The starting design is a 94-residue helical minibinder set against a bacterial phage gp6-like head-tail connector protein.

Target sequence: MSIITLSARKAYLRELTTDLDPPLTVALESASAEVRHFLGFDPETEFGSSDIPSDLAMAAMLLAQVHADAGDPVQNEARRVAAQRLLLPYRTNTGIGGA

Starting binder: MSRAEILRSIREAGNPKEVAAAIMEAMMEPGTVPLPALRRVFLIHMQYQRRMRAARSEEEREEAEERFVRRMKEFYEEFLREERRRERRRRRRR

This is the structural model for those sequences.
């Protein structure tokens, strides 16, 4: 392993920890809360944080962009609609026979 | 597309957008993804956008792009290491 590789890893780790942006952290937490509210359950509890279905992960990413104010109101509404479409199958019908 | 093809595409890509797209596609393709991994990609991407908006010269833009590509490749190598650990646990069934 080269000296350059070790130095690059130290710089990378330092940048990651010192470049954390509190508004982005809040946006991620807000997106998670919106997902939980829409579904009626916590997907991290149900699936574990290591095995989140890709649809739910994509919905969370779209909502995080909304909460980070990444677009205009029209774009953000479209993101919210797209996220809800991805979440809907997990909310209403999983094939469990929920009568 | 196979994971081996995706890995080769990531190593050979010189364009930041191509690297990011390949990594996202590779992470999502199995049907499940670790949420901490996705969160890290989000943070790397948003930090890159912030640096691009603040850049005042072509040199600063190139530096931001190089940093983004470096961080994404390092993230993906770590992600693959985690995936190999998960496979080992499944095979041991312990």
């Amino acid at each position: 392993m080269s000296i350059i590789t070790l130095s690059a890893r130290k710089a990378y780790l330092r940048e990651l920890t010192t470049d954390l942006d509190p508004p982005l952290t809040v946006a991620l937490e807000s997106a998670s809360a919106e997902v939980r509210h829409f579904l009626g359950f916590d997907p991290e509890t149900e699936f574990g944080s290591s095995d989140i279905p890709s649809d739910l992960a994509m919905a969370a990413m779209l909502l995080a962009q909304v909460h980070a104010d990444a677009g205009d109101p029209v774009q953000n509404e479209a993101r919210r609609v797209a996220a809800q479409r991805l979440l809907l199958p997990y909310r209403t019908n999983t094939g469990i026979g929920g009568a | 597309m196979s994971r081996a093809e995706i890995l080769r595409s990531i190593r050979e890509a010189g364009n930041p957008k191509e690297v990011a797209a390949a990594i996202m596609e590779a992470m999502m393709e199995p049907g499940t993804v670790p949420l901490p991994a996705l969160r890290r990609v989000f943070l790397i991407h948003m930090q890159y956008q912030r640096r691009m908006r603040a850049a005042r010269s072509e040199e600063e833009r190139e530096e931001a792009e190089e940093r983004f590509v470096r961080r994404m490749k390092e993230f993906y190598e770590e992600f693959l290491r985690e995936e190999r650990r998960r496979e080992r646990r499944r095979r041991r069934r312990r």

All structures and binding outcomes here are computed predictions, not measurements.

The binder's third helix lays Leu38, Phe42, Leu43 and Met46 across a nonpolar patch around target Leu24, Leu28 and Met61. The preceding loop pairs its backbone with target Ser49, Ile52 and Ser54, while binder Arg50 and Arg71 form salt bridges with target Asp21 and Asp19, respectively. Every mutation below is in the binder, and each step is compared with the incumbent, the best design so far.

## Step 1: L43F and R53K

In helix 3, Leu43 touches target Leu24 and Leu28, while Arg53 has no lasting partner. Binding-wise, the variant is predicted to be improved, and it becomes the incumbent. Phe43 keeps both leucines and adds target Asp19 and Thr25. The larger ring probably covers the patch better, though its effect isn't separated from that of R53K.

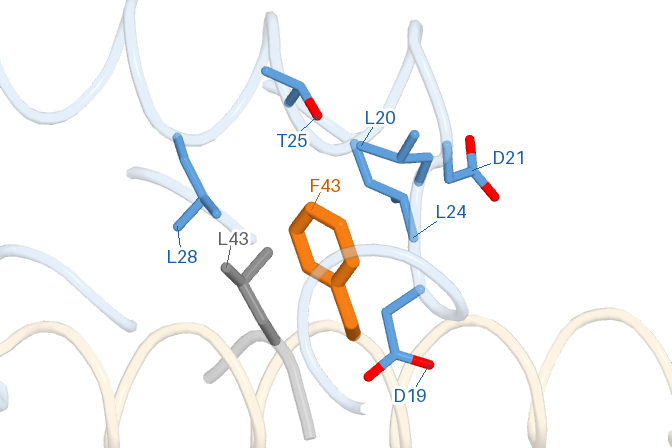
L43F near target Asp19, Leu24, Thr25 and Leu28, with the old side chain gray, the new one orange and target residues blue. Dashes in these pictures mark polar contacts in a single prediction; the text follows the consensus of the predictions, so the two can differ.

## Step 2: R40D and F43R

Arg40, also in helix 3, has no regular contact, while Phe43 covers target Leu24 and Leu28. With both mutations in place, predicted binding falls sharply, and no reliable pose emerges. Putting a charge against the leucines is a plausible cause.

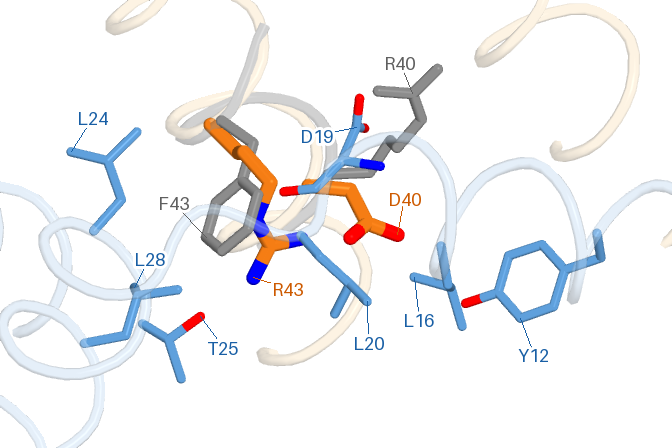
F43R and R40D overlaid on the earlier pose, near target Leu16, Leu24 and Leu28.

## Step 3: L35A and R86K

Leu35 starts helix 3 against target Glu44, Ser49 and Ile52, and Arg86 in helix 4 pairs with target Asp51. Here's what the mutations do: they greatly lower predicted affinity, leaving the binder's placement uncertain. Alanine may give up needed packing, and lysine may not reproduce arginine's salt bridge.

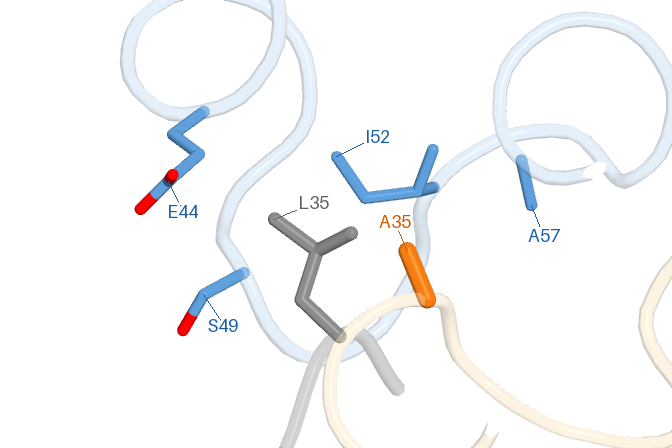
L35A overlaid on the earlier pose, near target Glu44, Ser49 and Ile52.

## Step 4: L38A and R71Y

Leu38 rests on target Ala57 and Met61, and Arg71 reaches from helix 4 to target Asp19. This variant is predicted to bind more tightly than the incumbent and replaces it. The binder shifts: Ala38 keeps target Met61, Tyr71 meets target Tyr12 and Leu16, and binder Met24 picks up target Met58. New aromatic packing may outweigh the lost salt bridge, or the small alanine may let the helix settle differently.

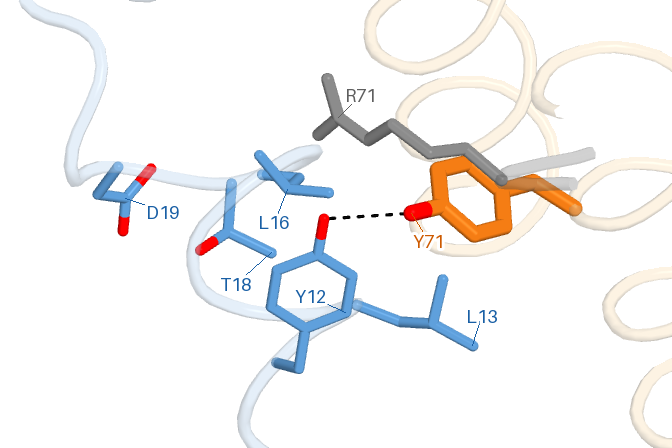
R71Y near target Tyr12, Leu16 and Asp19.

## Step 5: Y71W and R86K

Tyr71 lies against target Tyr12 and Leu16, while Arg86 holds target Asp51 and the Ser50 backbone. Checked in silico, this looks like a major downgrade, with no dependable pose. Tryptophan could be too bulky, but a second failure involving R86K also casts suspicion on the lysine.

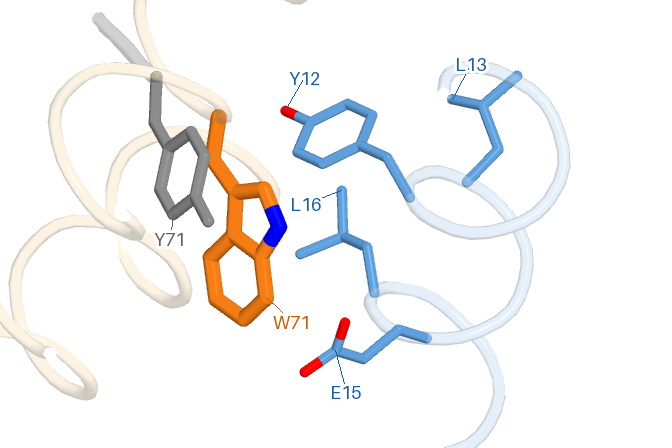
Y71W near target Tyr12, Glu15 and Leu16.

## Step 6: T32V and R40F

In the loop, Thr32 hydrogen-bonds to target Asp51 and nestles against Ile52 and Pro53 beside it. Arg40 still lacks a consistent partner. The computed verdict is greatly reduced binding, without a settled pose. Valine has threonine's shape but no hydroxyl, so the missing hydrogen bond is a reasonable suspect, although R40F may contribute.

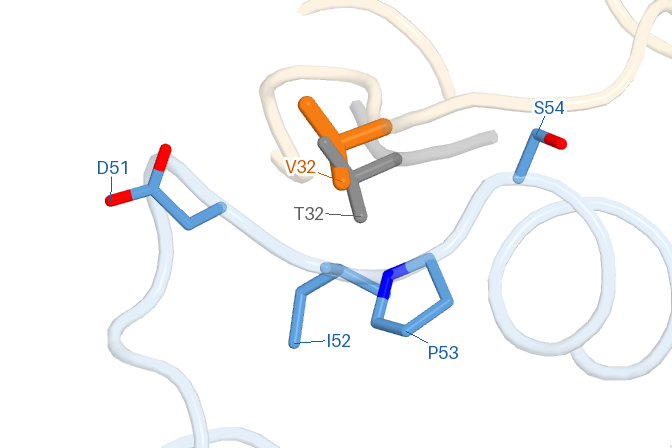
T32V near target Asp51, Ile52, Pro53 and Ser54.

## Step 7: M28D and R50V

Met28 in helix 2 touches target Ser54, Asp55 and Met58, while Arg50 in helix 3 contacts target Asp21 and Leu24. Binding-wise, the variant is modelled as severely impaired and cannot be placed reliably. Either mutation could hurt, since one puts an acid near target Asp55 and the other removes a salt bridge.

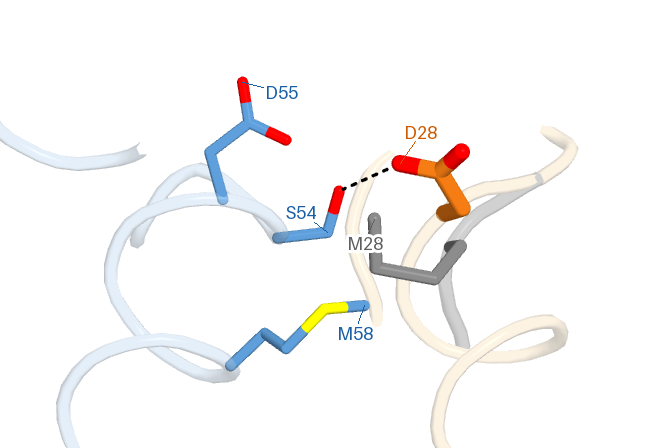
M28D near target Ser54, Asp55 and Met58.

## Step 8: F42Y and R50Y

Phe42 sits among target Leu24, Leu28, Met61, Ala64 and Gln65, and Arg50 pairs with target Asp21. With both tyrosines in place, predicted binding drops steeply and the pose becomes uncertain. Burying a hydroxyl in this mostly nonpolar pocket may be costly, and the salt bridge is again forfeited.

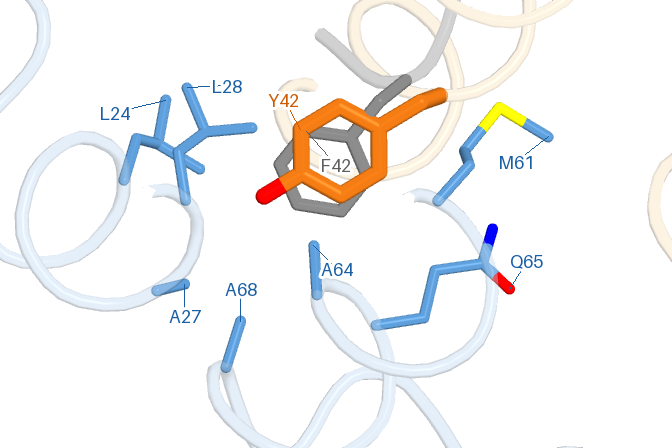
F42Y among target Leu24, Leu28, Met61, Ala64 and Gln65.

## Step 9: F42K and R67Y

Phe42 occupies that same pocket, whereas Arg67 in helix 4 makes no persistent contact. Here's what this pair does: it cuts expected affinity drastically, with no convincing pose. The cost of burying lysine's charge seems the likelier explanation.

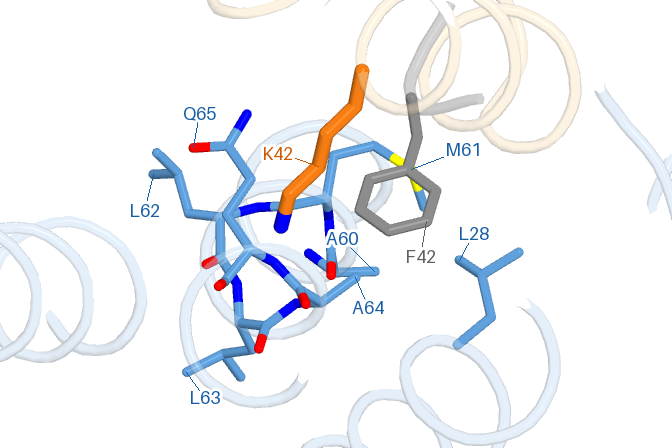
F42K overlaid on the earlier pose, near target Leu28, Met61, Ala64 and Gln65.

## Step 10: R40Y and E74D

Neither Arg40 in helix 3 nor Glu74 in helix 4 consistently touches the target. The variant is predicted to bind far less tightly than the incumbent, and its position is unresolved. The contacts don't explain this, though all three variants replacing Arg40 fare badly.

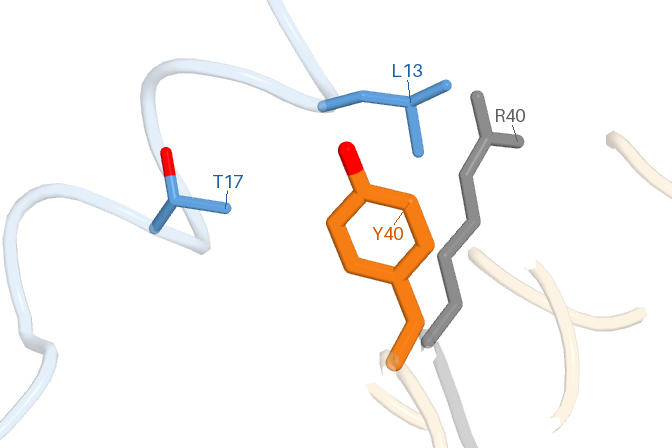
R40Y near target Leu13 and Thr17.

## Step 11: R39E and F43R

Arg39 in helix 3 leans on target Leu28 and pairs with target Glu44. Phe43 now touches target Thr17, Thr18, Leu24 and Leu28. Checked in silico, this looks like a severe downgrade, lacking a trustworthy pose. Glutamate could repel target Glu44, while Arg43 again brings charge to the leucines.

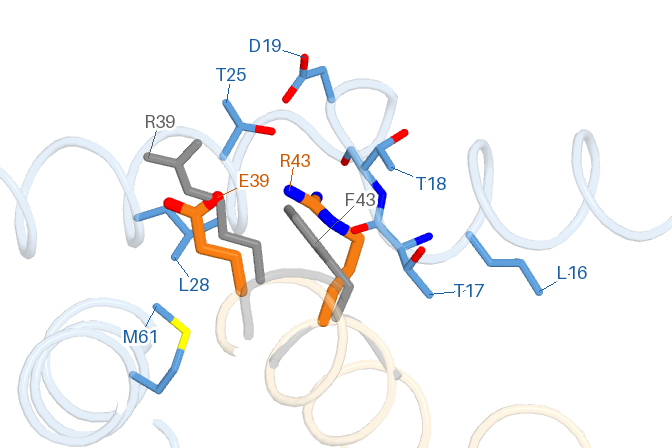
F43R and R39E overlaid on the earlier pose, near target Thr17, Thr18 and Leu28.

## Step 12: F43P and R81F

Phe43 covers the same target threonines and leucines, while Arg81 in helix 4 has no stable partner. The predicted verdict is much weaker binding, with no clear placement. Proline removes the aromatic surface and a backbone hydrogen-bond donor, so it probably disturbs both the packing and the helix.

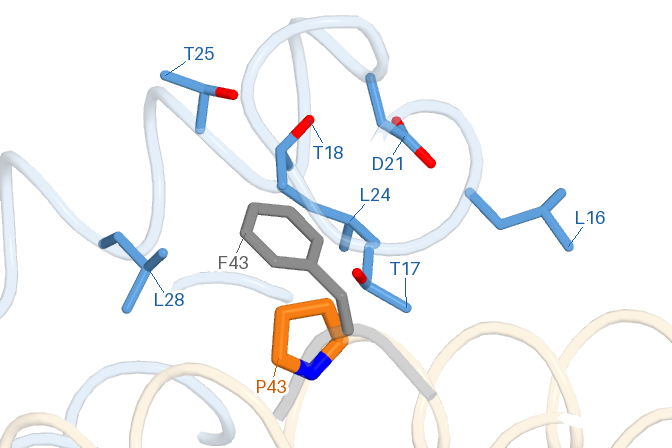
F43P overlaid on the earlier pose, near target Thr17, Thr18, Leu24 and Leu28.

## Step 13: M27Y and F43Y

Met27 in helix 2 makes a backbone hydrogen bond to target Ser54, and Phe43 lies on the leucine patch. Binding-wise, the variant is predicted to be badly impaired, with its pose in doubt. The patch may reject even one added hydroxyl, but a ring at binder position 27 could also be responsible.

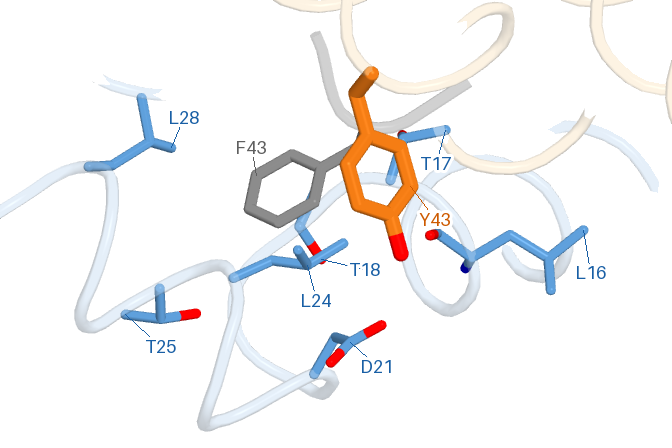
F43Y overlaid on the earlier pose, near target Thr17, Thr18, Leu24 and Leu28.

## Step 14: P30Y and G31P

In the loop, Pro30 has no sustained contact, while Gly31 bonds through its backbone to target Ser54. With these mutations in place, predicted binding rises, and both are carried forward. Pro31 keeps the backbone pairing and the Tyr30 backbone also bonds to that serine, although binder Met27 and Thr32 lose their bonds to it. Moving the proline and removing a flexible glycine may favor the loop's bound shape.

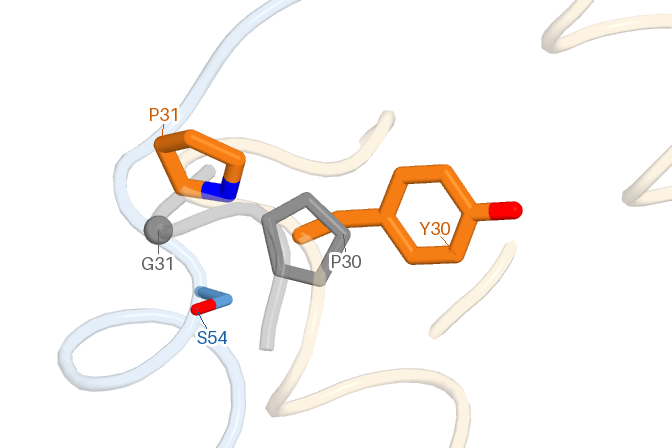
G31P and P30Y beside target Ser54.

## Step 15: M24I and F75W

Met24 in helix 2 rests on target Met58, and Phe75 in helix 4 only grazes target Tyr12. Here's what the pair does: it raises modelled affinity, giving a new incumbent. Ile24 keeps its methionine partner, Trp75 settles against target Tyr12, and binder Glu78 gains a hydrogen bond to that tyrosine. Binder Met27 and Pro31 also regain backbone bonds to target Ser54. The larger indole plausibly closes a gap, though M24I may share the credit.

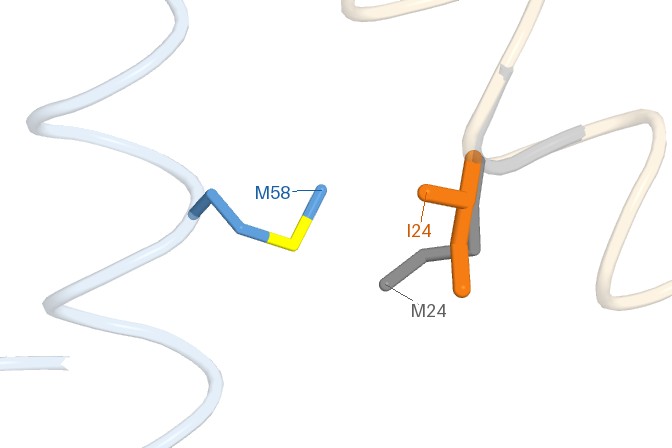
M24I beside target Met58.

## Step 16: Y30F and R39I

Tyr30 bonds through its backbone to target Ser54, and Arg39 lies against target Leu28. This variant is predicted to bind less tightly than the incumbent, which stays. Both new residues keep those contacts, but binder Met28, Arg40 and Phe42 lose touch with target Ser54, Leu16 and Ala68, respectively. That suggests a looser fit, which can't be assigned to either mutation alone.

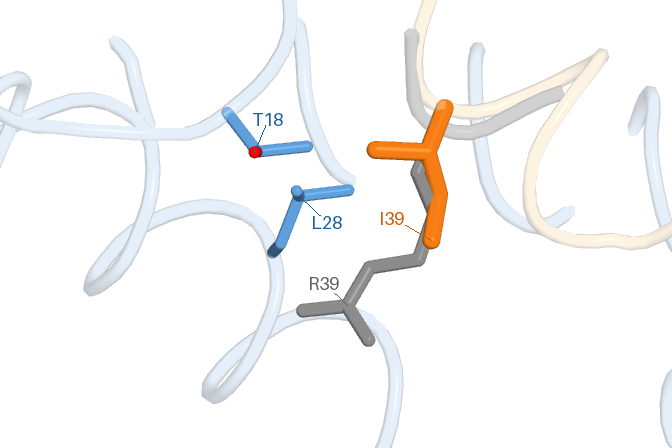
R39I near target Thr18 and Leu28.

## What this target wants

The best design comes from step 15 and carries M24I, P30Y, G31P, L38A, L43F, R53K, R71Y and F75W. Its predicted binding is far better than the starting design's, and its interface is modelled with confidence.

Final binder: MSRAEILRSIREAGNPKEVAAAIIEAMMEYPTVPLPAARRVFFIHMQYQRRMKAARSEEEREEAEERFVRYMKEWYEEFLREERRRERRRRRRR

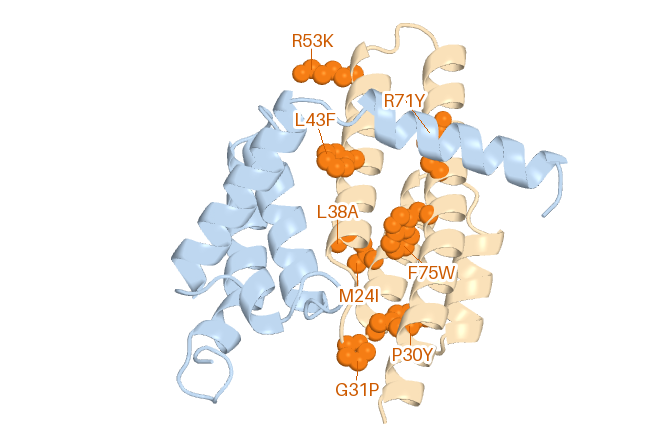
The final complex, with the target pale blue, the binder pale orange and side chains that differ from the start as orange spheres.

Because the mutations come in pairs, preferences at single positions are inferences. The predictions favor an unbroken helix with phenylalanines at binder positions 42 and 43 over target Leu24 and Leu28, while a small alanine suffices at 38. They also favor aromatic Tyr71 and Trp75 around target Tyr12, and nonpolar side chains at binder positions 24 and 28 against target Met58.

Along the target's Ser49 to Ser54 stretch, the favored binder offers backbone pairing from a loop containing Tyr30 and Pro31, a hydroxyl at 32 and leucine at 35. It keeps Arg50 and Arg86 opposite target Asp21 and Asp51, and retains Arg39 and Arg40, whose roles are less clear.

The predictions argue against charge or hydroxyls at binder positions 42 and 43, proline in the middle of that helix, and acids facing target Glu44 or Asp55. Even conservative swaps such as T32V and R86K deserve caution where the original side chain makes a specific polar contact.